The binder covers a surface of a cyclophilin-like domain-containing protein from Bacteroidota that is built mostly from strands. Tyrosines and a tryptophan lie among acidic side chains there, with arginines toward one end. Nothing was measured: the structures and all effects on binding are a model's predictions.

Target sequence: MEQNIIRLTVNGDKTFTATLADNRSARTLKEQLAKGDITVRMEDYGGMEKVGPLDTALPRCDERIETAPGDLILYQGRYFVIYYAANVWSLTRLGKIDNVDGSGLKSALGEGIVTVTLSLAH

Starting binder, 82 residues: MTEEEAQELANRIKRILQEAANSAEALRRAAELAAEFFRALGEPELAEEVLRIGREGIEESTLYNNGRQVFLLVMEAAERRR

Computed backbone of the complex, before any changes:
């Protein structure tokens, strides 16, 4: 359980925990986080997601998915996405934020550009 | 095109896509502005790609995701210039 939990810190302030998916992409992300925190500058797109580029690409495990609020997604091997809503596309799951709903998550992340820092939970 | 004009155009394109996701009209307009943006940056291949997305990517089931592609291309090009 603890081995697969990461922390997301928004603008150095609000913090969430998320549970990583069981796939090669999520395992590679965990390995990178063991070497240091990852910071992503994220922007709103479509009223349904925050999205930003990763400095280091991750391997793709794309499959047809329907997203849900709190899903952490890898798009095209290089974009980190936090979803607030459902979207169906060929995407890679990275994990899911614990104990959130769509409107609460969107409100907590706020409007506009945010900086999200990913770290190991411990 | 000046640095300031390029950043203002990029922001305008991103705002169109952020505010009117799932609109074929918005995608077409954003694609035309993105093509102008990329031509001014000396990126004619990217200009042609965003125009193709704006012509061919407007079916309802793909529109949201094709709009994201235009949004991301503009976002990265603008960030590279900062």
């Amino acid at each position: 359980m603890e081995q697969n939990i990461i922390r997301l810190t928004v603008n150095g302030d609000k913090t969430f925990t998320a549970t990583l998916a069981d796939n090669r992409s999520a395992r590679t992300l965990k390995e990178q986080l063991a070497k240091g925190d990852i910071t992503v500058r994220m922007e709103d797109y479509g009223g349904m997601e925050k999205v930003g580029p990763l400095d280091t690409a991750l391997p793709r495990c794309d499959e047809r998915i329907e997203t849900a609020p709190g899903d952490l997604i890898l798009y095209q091997g290089r974009y980190f996405v936090i979803y607030y809503a459902a979207n169906v596309w060929s995407l890679t799951r990275l994990g899911k934020i614990d104990n959130v709903d769509g409107s609460g998550l969107k409100s907590a992340l706020g409007e506009g550009i945010v900086t999200v820092t990913l770290s190991l939970a411990h | 095109m000046t640095e300031e004009e390029a950043q203002e155009l990029a922001n305008r394109i991103k705002r169109i896509l952020q505010e009117a996701a799932n609109s074929a009209e918005a995608l077409r307009r954003a694609a035309e502005l993105a093509a102008e943006f990329f031509r001014a940056l000396g990126e004619p291949e990217l200009a042609e790609e965003v125009l193709r997305i704006g012509r061919e990517g407007i079916e309802e089931s793909t529109l949201y995701n094709n709009g994201r592609q235009v949004f991301l291309l503009v976002m990265e090009a603008a960030e590279r210039r900062r």

In the starting model, binder helix 4 made most of the contacts. Its Y64 and R68 packed against target Y45 and E49, while its F71, L72 and M75 covered the neighbouring strand surface. Binder helix 1 met the target stretch from E43 to G46, and the loop before helix 4 rested on target W89. Each variant was compared with its parent, the best design at that point.

## E49K in helix 3

Introduced into the binder, E49K left the predicted affinity about the same. Binder E49, not to be confused with target E49, made no steady contact with the target, and neither did the lysine. Elsewhere, binder L17 settled against target Y45 without evident benefit. The starting design remained the parent.

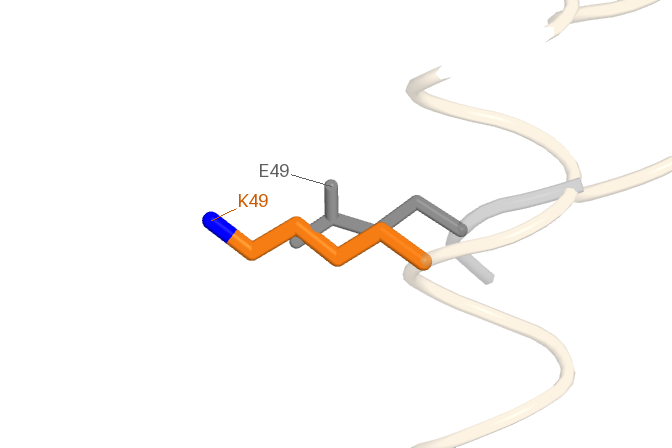
The E49K site, with the old side chain in gray and the new in orange; target residues, blue in the close-ups, are too distant to appear here. Dashes in these pictures mark polar contacts in a single prediction; the text follows the consensus of the predictions, so the two can differ.

## L17W in helix 1

The L17W variant was predicted to bind less strongly than the parent. The leucine had only grazed target Y45 and G46, whereas the tryptophan packed against Y45. That added contact does not explain the loss, although so large a ring may be hard to accommodate here. Leucine was kept.

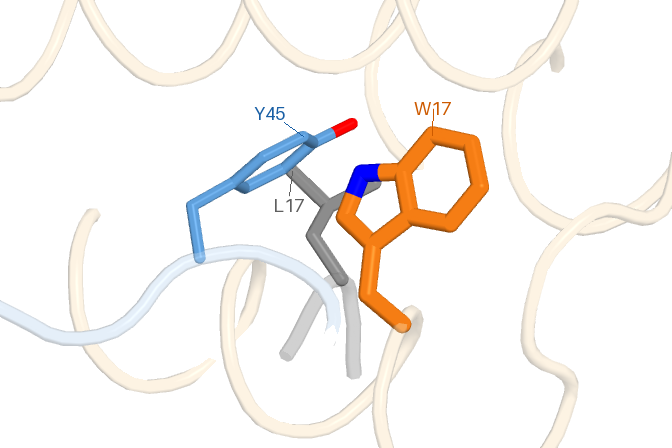
Binder L17W beside target Y45.

## Q18N in helix 1

Q18N improved predicted binding. The glutamine had hydrogen-bonded to the backbone of target D44, and the asparagine kept that bond while also engaging the backbone of target G46. Asparagine carries the same amide on a side chain one methylene shorter, which probably placed it better along this stretch of main chain and left less flexibility to lose on binding. This variant became the parent.

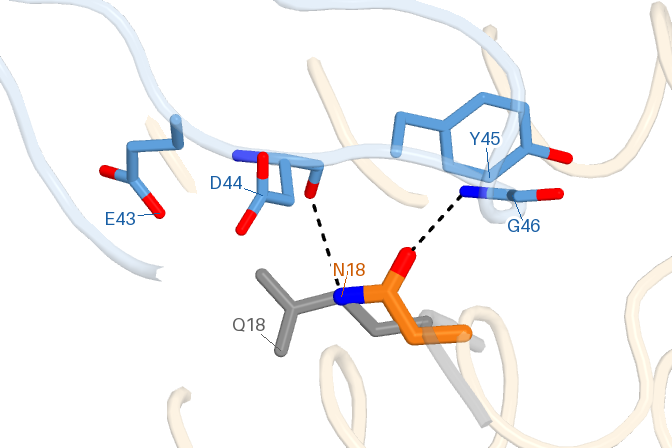
Binder Q18N with target E43, D44, Y45 and G46.

## T62L in the loop before helix 4

With T62L, the computed affinity was essentially conserved. Threonine and leucine both lay against target W89, so the larger, more hydrophobic side chain apparently gained nothing extra from the indole. The mutation was not carried forward.

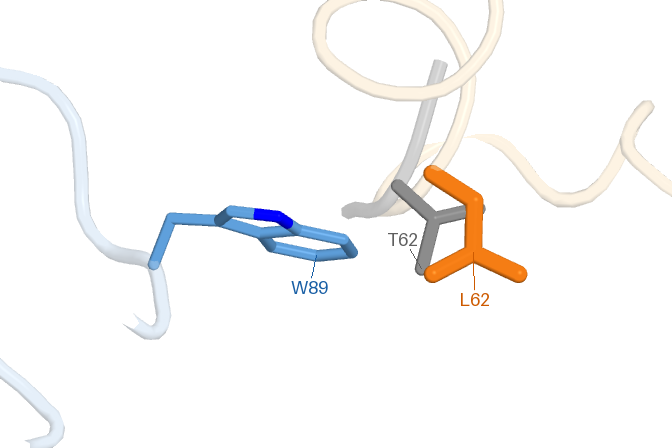
Binder T62L beside target W89.

## T62V in the same loop

The T62V variant was expected to bind about as strongly as the parent. Valine has nearly the shape of threonine, with a methyl in place of the hydroxyl, and it preserved the contact with target W89. The hydroxyl therefore seemed dispensable, but with no gain from removing it, threonine stayed.

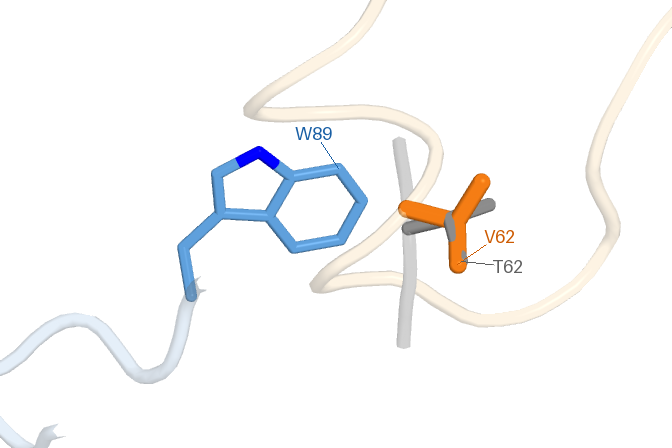
Binder T62V beside target W89.

## K14E in helix 1

K14E greatly weakened predicted binding. The lysine had formed a salt bridge with target E43, and the glutamate put a negative charge beside that same carboxylate. Binder M75 also lost its packing against target P53. Turning an attraction into a repulsion is the likely reason for so large a penalty, and the variant was dropped.

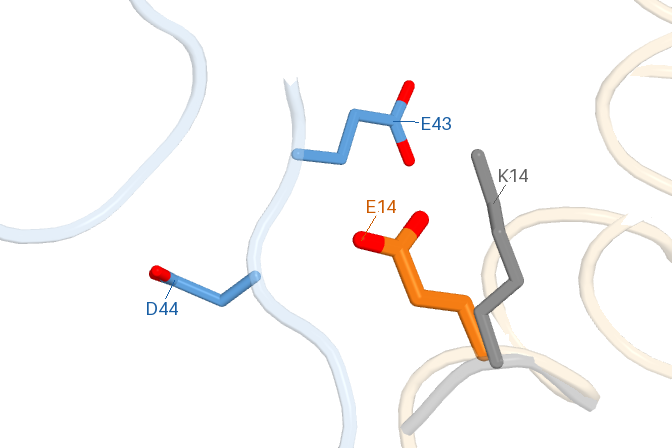
Binder K14E with target E43 and D44.

## N18A in helix 1

Introducing N18A compromised the modelled affinity. The asparagine's hydrogen bonds to the backbone of target D44 and G46 disappeared, leaving a methyl group that merely brushed target residues D44 to G47. Together with Q18N, this suggested that the position contributes through a well-placed amide. Asparagine was retained.

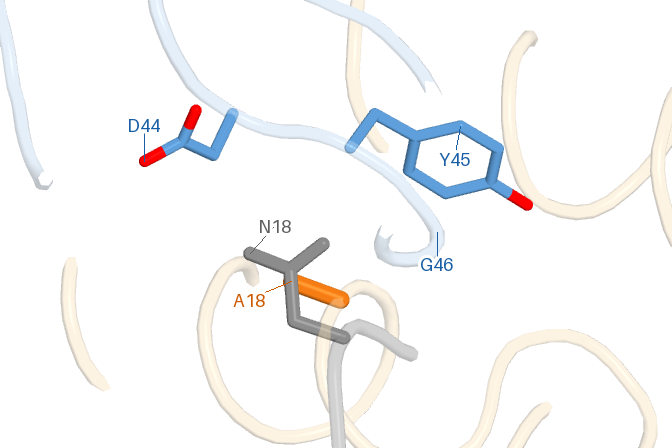
Binder N18A with target D44, Y45 and G46.

## E79Q in helix 4

In the model, the E79Q variant bound about as well as the parent. The glutamate's salt bridge with target R41 gave way to packing against that arginine and a hydrogen bond to target E43. A neutral amide can sit comfortably between basic and acidic neighbours, so the new contacts may have offset the lost ion pair. The parent was unchanged.

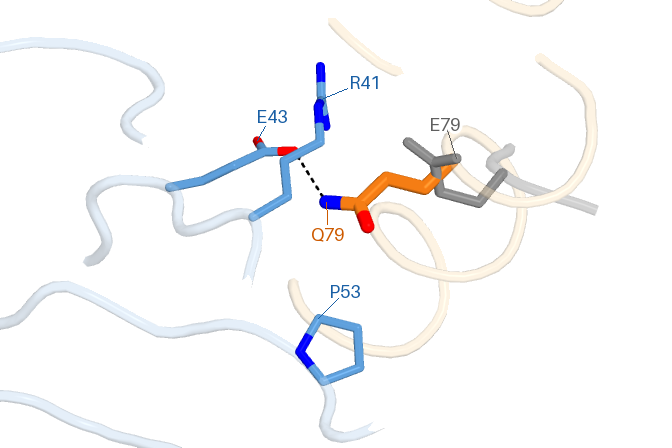
Binder E79Q with target R41, E43 and P53.

## Y64T in helix 4

Y64T had little effect on predicted binding. The tyrosine had lain against target Y45, G46, M48, E49 and N87, with hydrogen bonds to target E49 and the Y45 backbone. Threonine kept only the packing against M48 and the bond from its own backbone to Y45. The contacts do not explain why so much could be given up so cheaply. Tyrosine stayed in the parent.

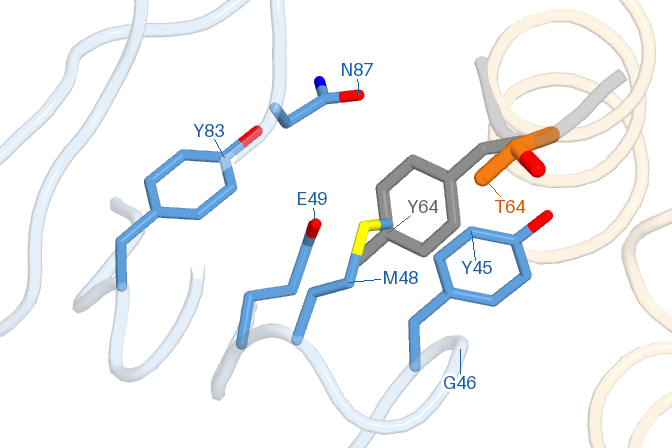
Binder Y64T with target Y45, G46, M48, E49, Y83 and N87.

## N65R in helix 4

With N65R in the binder, the predicted affinity fell. Arginine still lay against target W89 but lacked the asparagine's hydrogen bond to target N87. Nearby, binder T62 came away from target W89, and binder Y64 no longer packed against target E49 or N87. The long side chain probably both missed the polar partner and disturbed the local fit, and it was not kept.

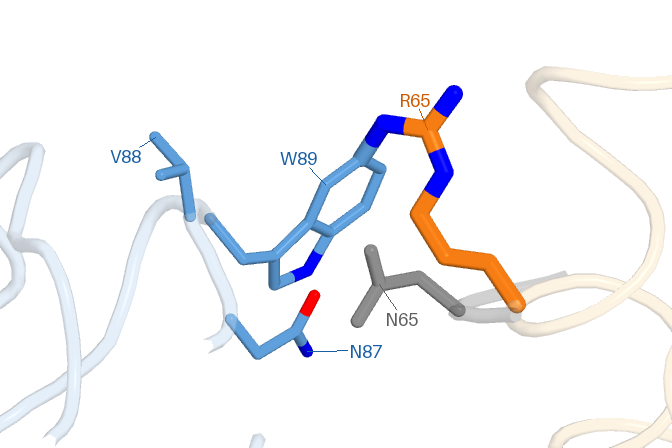
Binder N65R with target N87, V88 and W89.

## Y64L in helix 4

The Y64L variant was computed to bind less strongly than the parent. Leucine kept the bond from its backbone to target Y45 and packed against target Y45 and M48, but gave up the tyrosine's other contacts. Those losses alone cannot be the reason, because threonine had shed them too. With leucine, however, binder T62 also lost its contact with target W89, so its shape may have unsettled the adjoining loop. The variant was set aside.

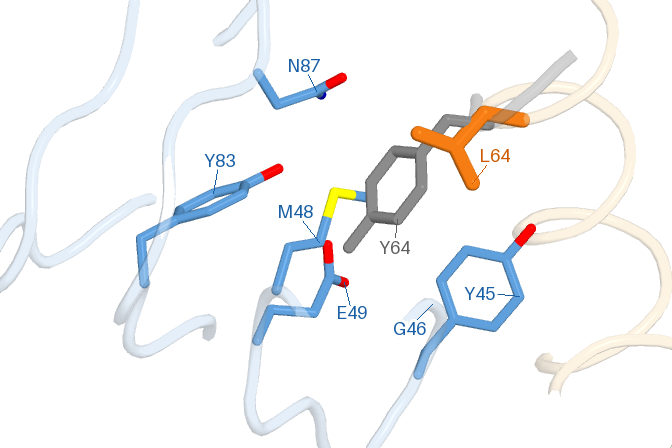
Binder Y64L with target Y45, G46, M48, E49, Y83 and N87.

## K14I in helix 1

K14I weakened modelled binding. The salt bridge was gone, and the isoleucine scarcely reached target E43. Along helix 4, binder F71 gained packing against target V51, while binder M75 and E76 lost theirs against target P53 and Y79, respectively. A neutral residue cost less here than an acidic one, as would be expected if charge is what matters opposite E43. Lysine was kept.

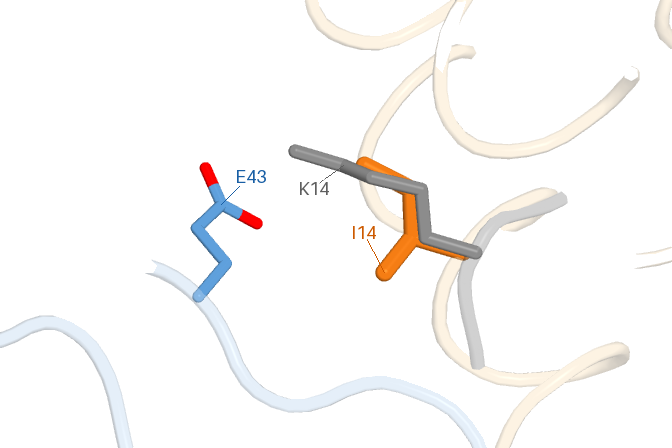
Binder K14I beside target E43.

## N65L in helix 4

Introduced into the parent, N65L severely compromised the predicted affinity. Leucine is close to asparagine in size and still touched target W89, but it could not hydrogen-bond to target N87. Binder T62 lost its contact with W89, and binder Y64 gained one while losing its bond to the target Y45 backbone and its packing against target E49. New packing between binder K14 and target E43 did not make up for this.

Both replacements at position 65 thus lost the N87 bond and rearranged their neighbours, which suggests that the asparagine helps organize this corner of the interface. It stayed in place.

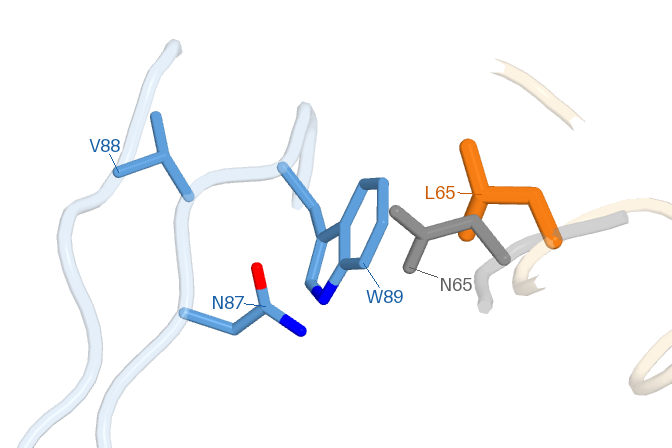
Binder N65L with target N87, V88 and W89.

## T62I in the loop before helix 4

The T62I variant was predicted to bind more weakly than the parent. Isoleucine rested on target W89 as threonine had, but binder Y64 lost its hydrogen bond to the backbone of target Y45. Y64T had lost that bond without penalty, so it is an incomplete explanation. Since valine and leucine were both tolerated, the combination of beta branching and extra bulk may have been awkward in this loop. Threonine was retained.

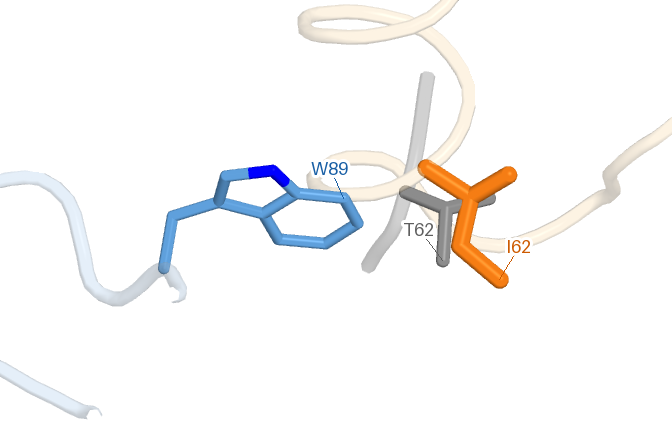
Binder T62I beside target W89.

## Q69R in helix 4

Q69R made no appreciable difference to computed binding. The glutamine had hydrogen-bonded to target Y75 and Q76, whereas the arginine made only glancing contact with them. The glutamine's bonds were apparently worth little on balance, as often happens when water can satisfy the same groups. Arginine was not adopted.

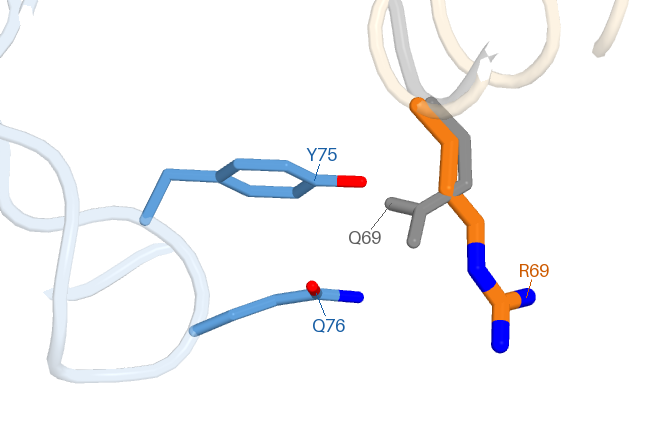
Binder Q69R with target Y75 and Q76.

## L17W alongside N18

Placed in the parent that now carried N18, L17W sharply reduced the predicted affinity. Leucine had hardly reached target Y45, while tryptophan both packed against it and hydrogen-bonded to it, and binder F71 gained contact with target V51. Again, the contacts do not account for the loss. Tryptophan was unfavourable in both backgrounds, perhaps because its bulk strained the seating of helix 1, and it was discarded.

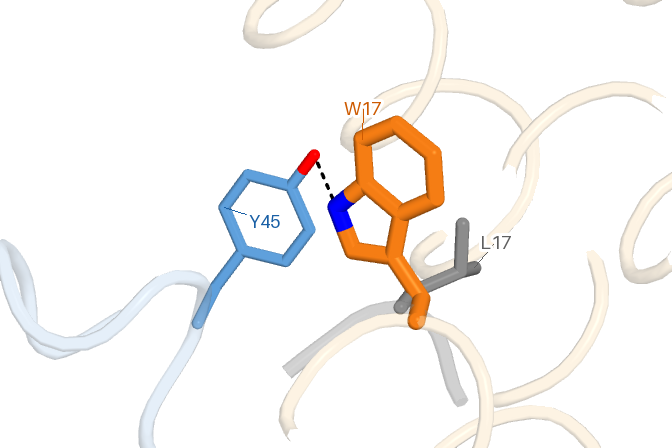
Binder L17W with target Y45.

## Q69D in helix 4

The Q69D variant was predicted to bind more strongly than the parent. Aspartate preserved the hydrogen bonds to target Y75 and Q76 and also packed against Y75, although binder E76 lost its packing against target Y79. A carboxylate is a strong hydrogen-bond acceptor, and a short side chain costs little to immobilize. That may be why aspartate profited from a site where the longer glutamine and arginine were interchangeable. This variant, carrying Q18N/Q69D, became the parent.

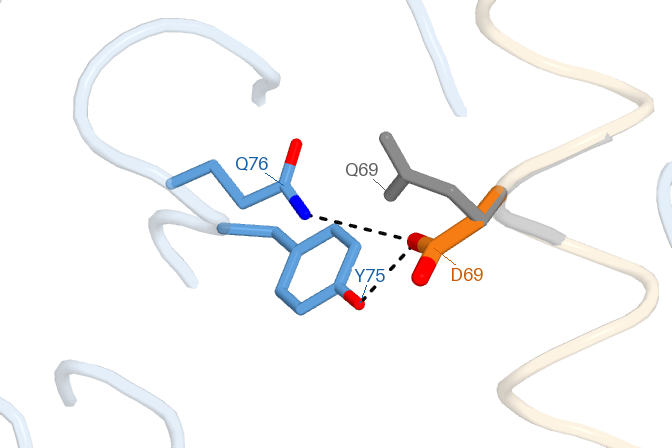
Binder Q69D with target Y75 and Q76.

## S23N in the loop after helix 1

S23N left modelled binding essentially unchanged. Neither serine nor asparagine made lasting contact with the target, and both are small polar residues that suit loops. The mutation was not carried forward.

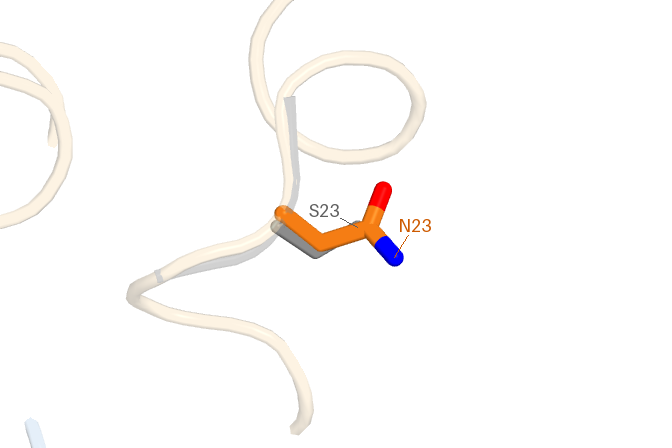
The binder's S23N site, with no target residue near enough to be drawn.

## E3R in helix 1

With E3R, the expected affinity was about that of the parent. Neither side chain at this position near the binder's N terminus steadily engaged the target. As with E49K, reversing a charge that had no partner across the interface seemed to matter little, and the parent stood.

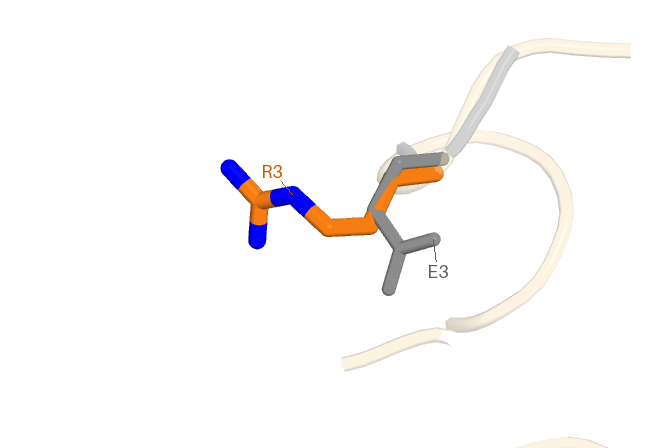
The binder's E3R site, with no target residue near enough to be drawn.

## The final design

The best design was Q18N/Q69D. It was predicted to bind far better than the starting design, and its interface was modelled with confidence. Both mutations shortened a glutamine while keeping its hydrogen-bond partners.

Final sequence: MTEEEAQELANRIKRILNEAANSAEALRRAAELAAEFFRALGEPELAEEVLRIGREGIEESTLYNNGRDVFLLVMEAAERRR

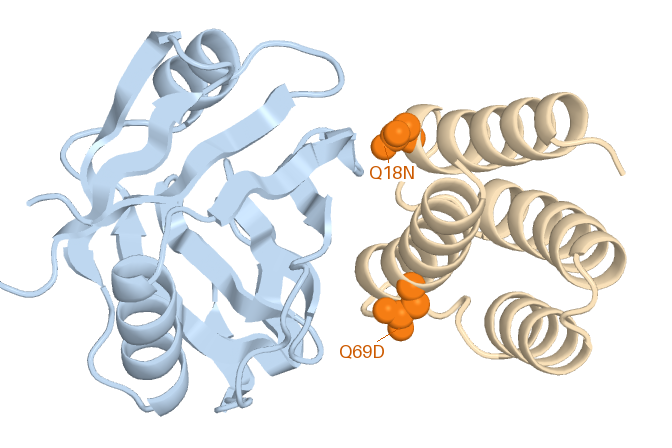
The final complex, with the target in pale blue, the binder in pale orange and the Q18N/Q69D side chains as orange spheres.

## What this target wants from a binder

The predictions favoured a helix laid across the target's strands. Binder R68 paired with target E49, hydrogen-bonded to target Y83 and packed against target Y45 and Y75. Binder F71, L72 and M75 supplied hydrophobic cover for target Y45, V51, P53, Y75 and Y79, while binder E76 paired with target R78. None of these binder positions was mutated, so their importance is inferred from the modelled structure alone.

The clearest predicted preferences were for the polar residues around that core. They favoured a positive charge at binder position 14 opposite target E43, and a short amide at 18 for the backbone of target D44 and G46. On helix 4, they favoured asparagine at 65 for target N87 and aspartate at 69 for target Y75 and Q76. There was more latitude at binder position 62 (threonine, valine or leucine), 64 (tyrosine or threonine) and 79 (glutamate or glutamine), and the mutations away from the interface changed little.

The predictions argued most strongly against an acid at binder position 14, leucine at 65 and tryptophan at 17. They also disfavoured isoleucine at 14 or 62, alanine at 18, leucine at 64 and arginine at 65. Among the mutations tried, added hydrophobic bulk never improved predicted binding, and the gains came from short polar side chains matched to hydrogen-bonding groups on the target.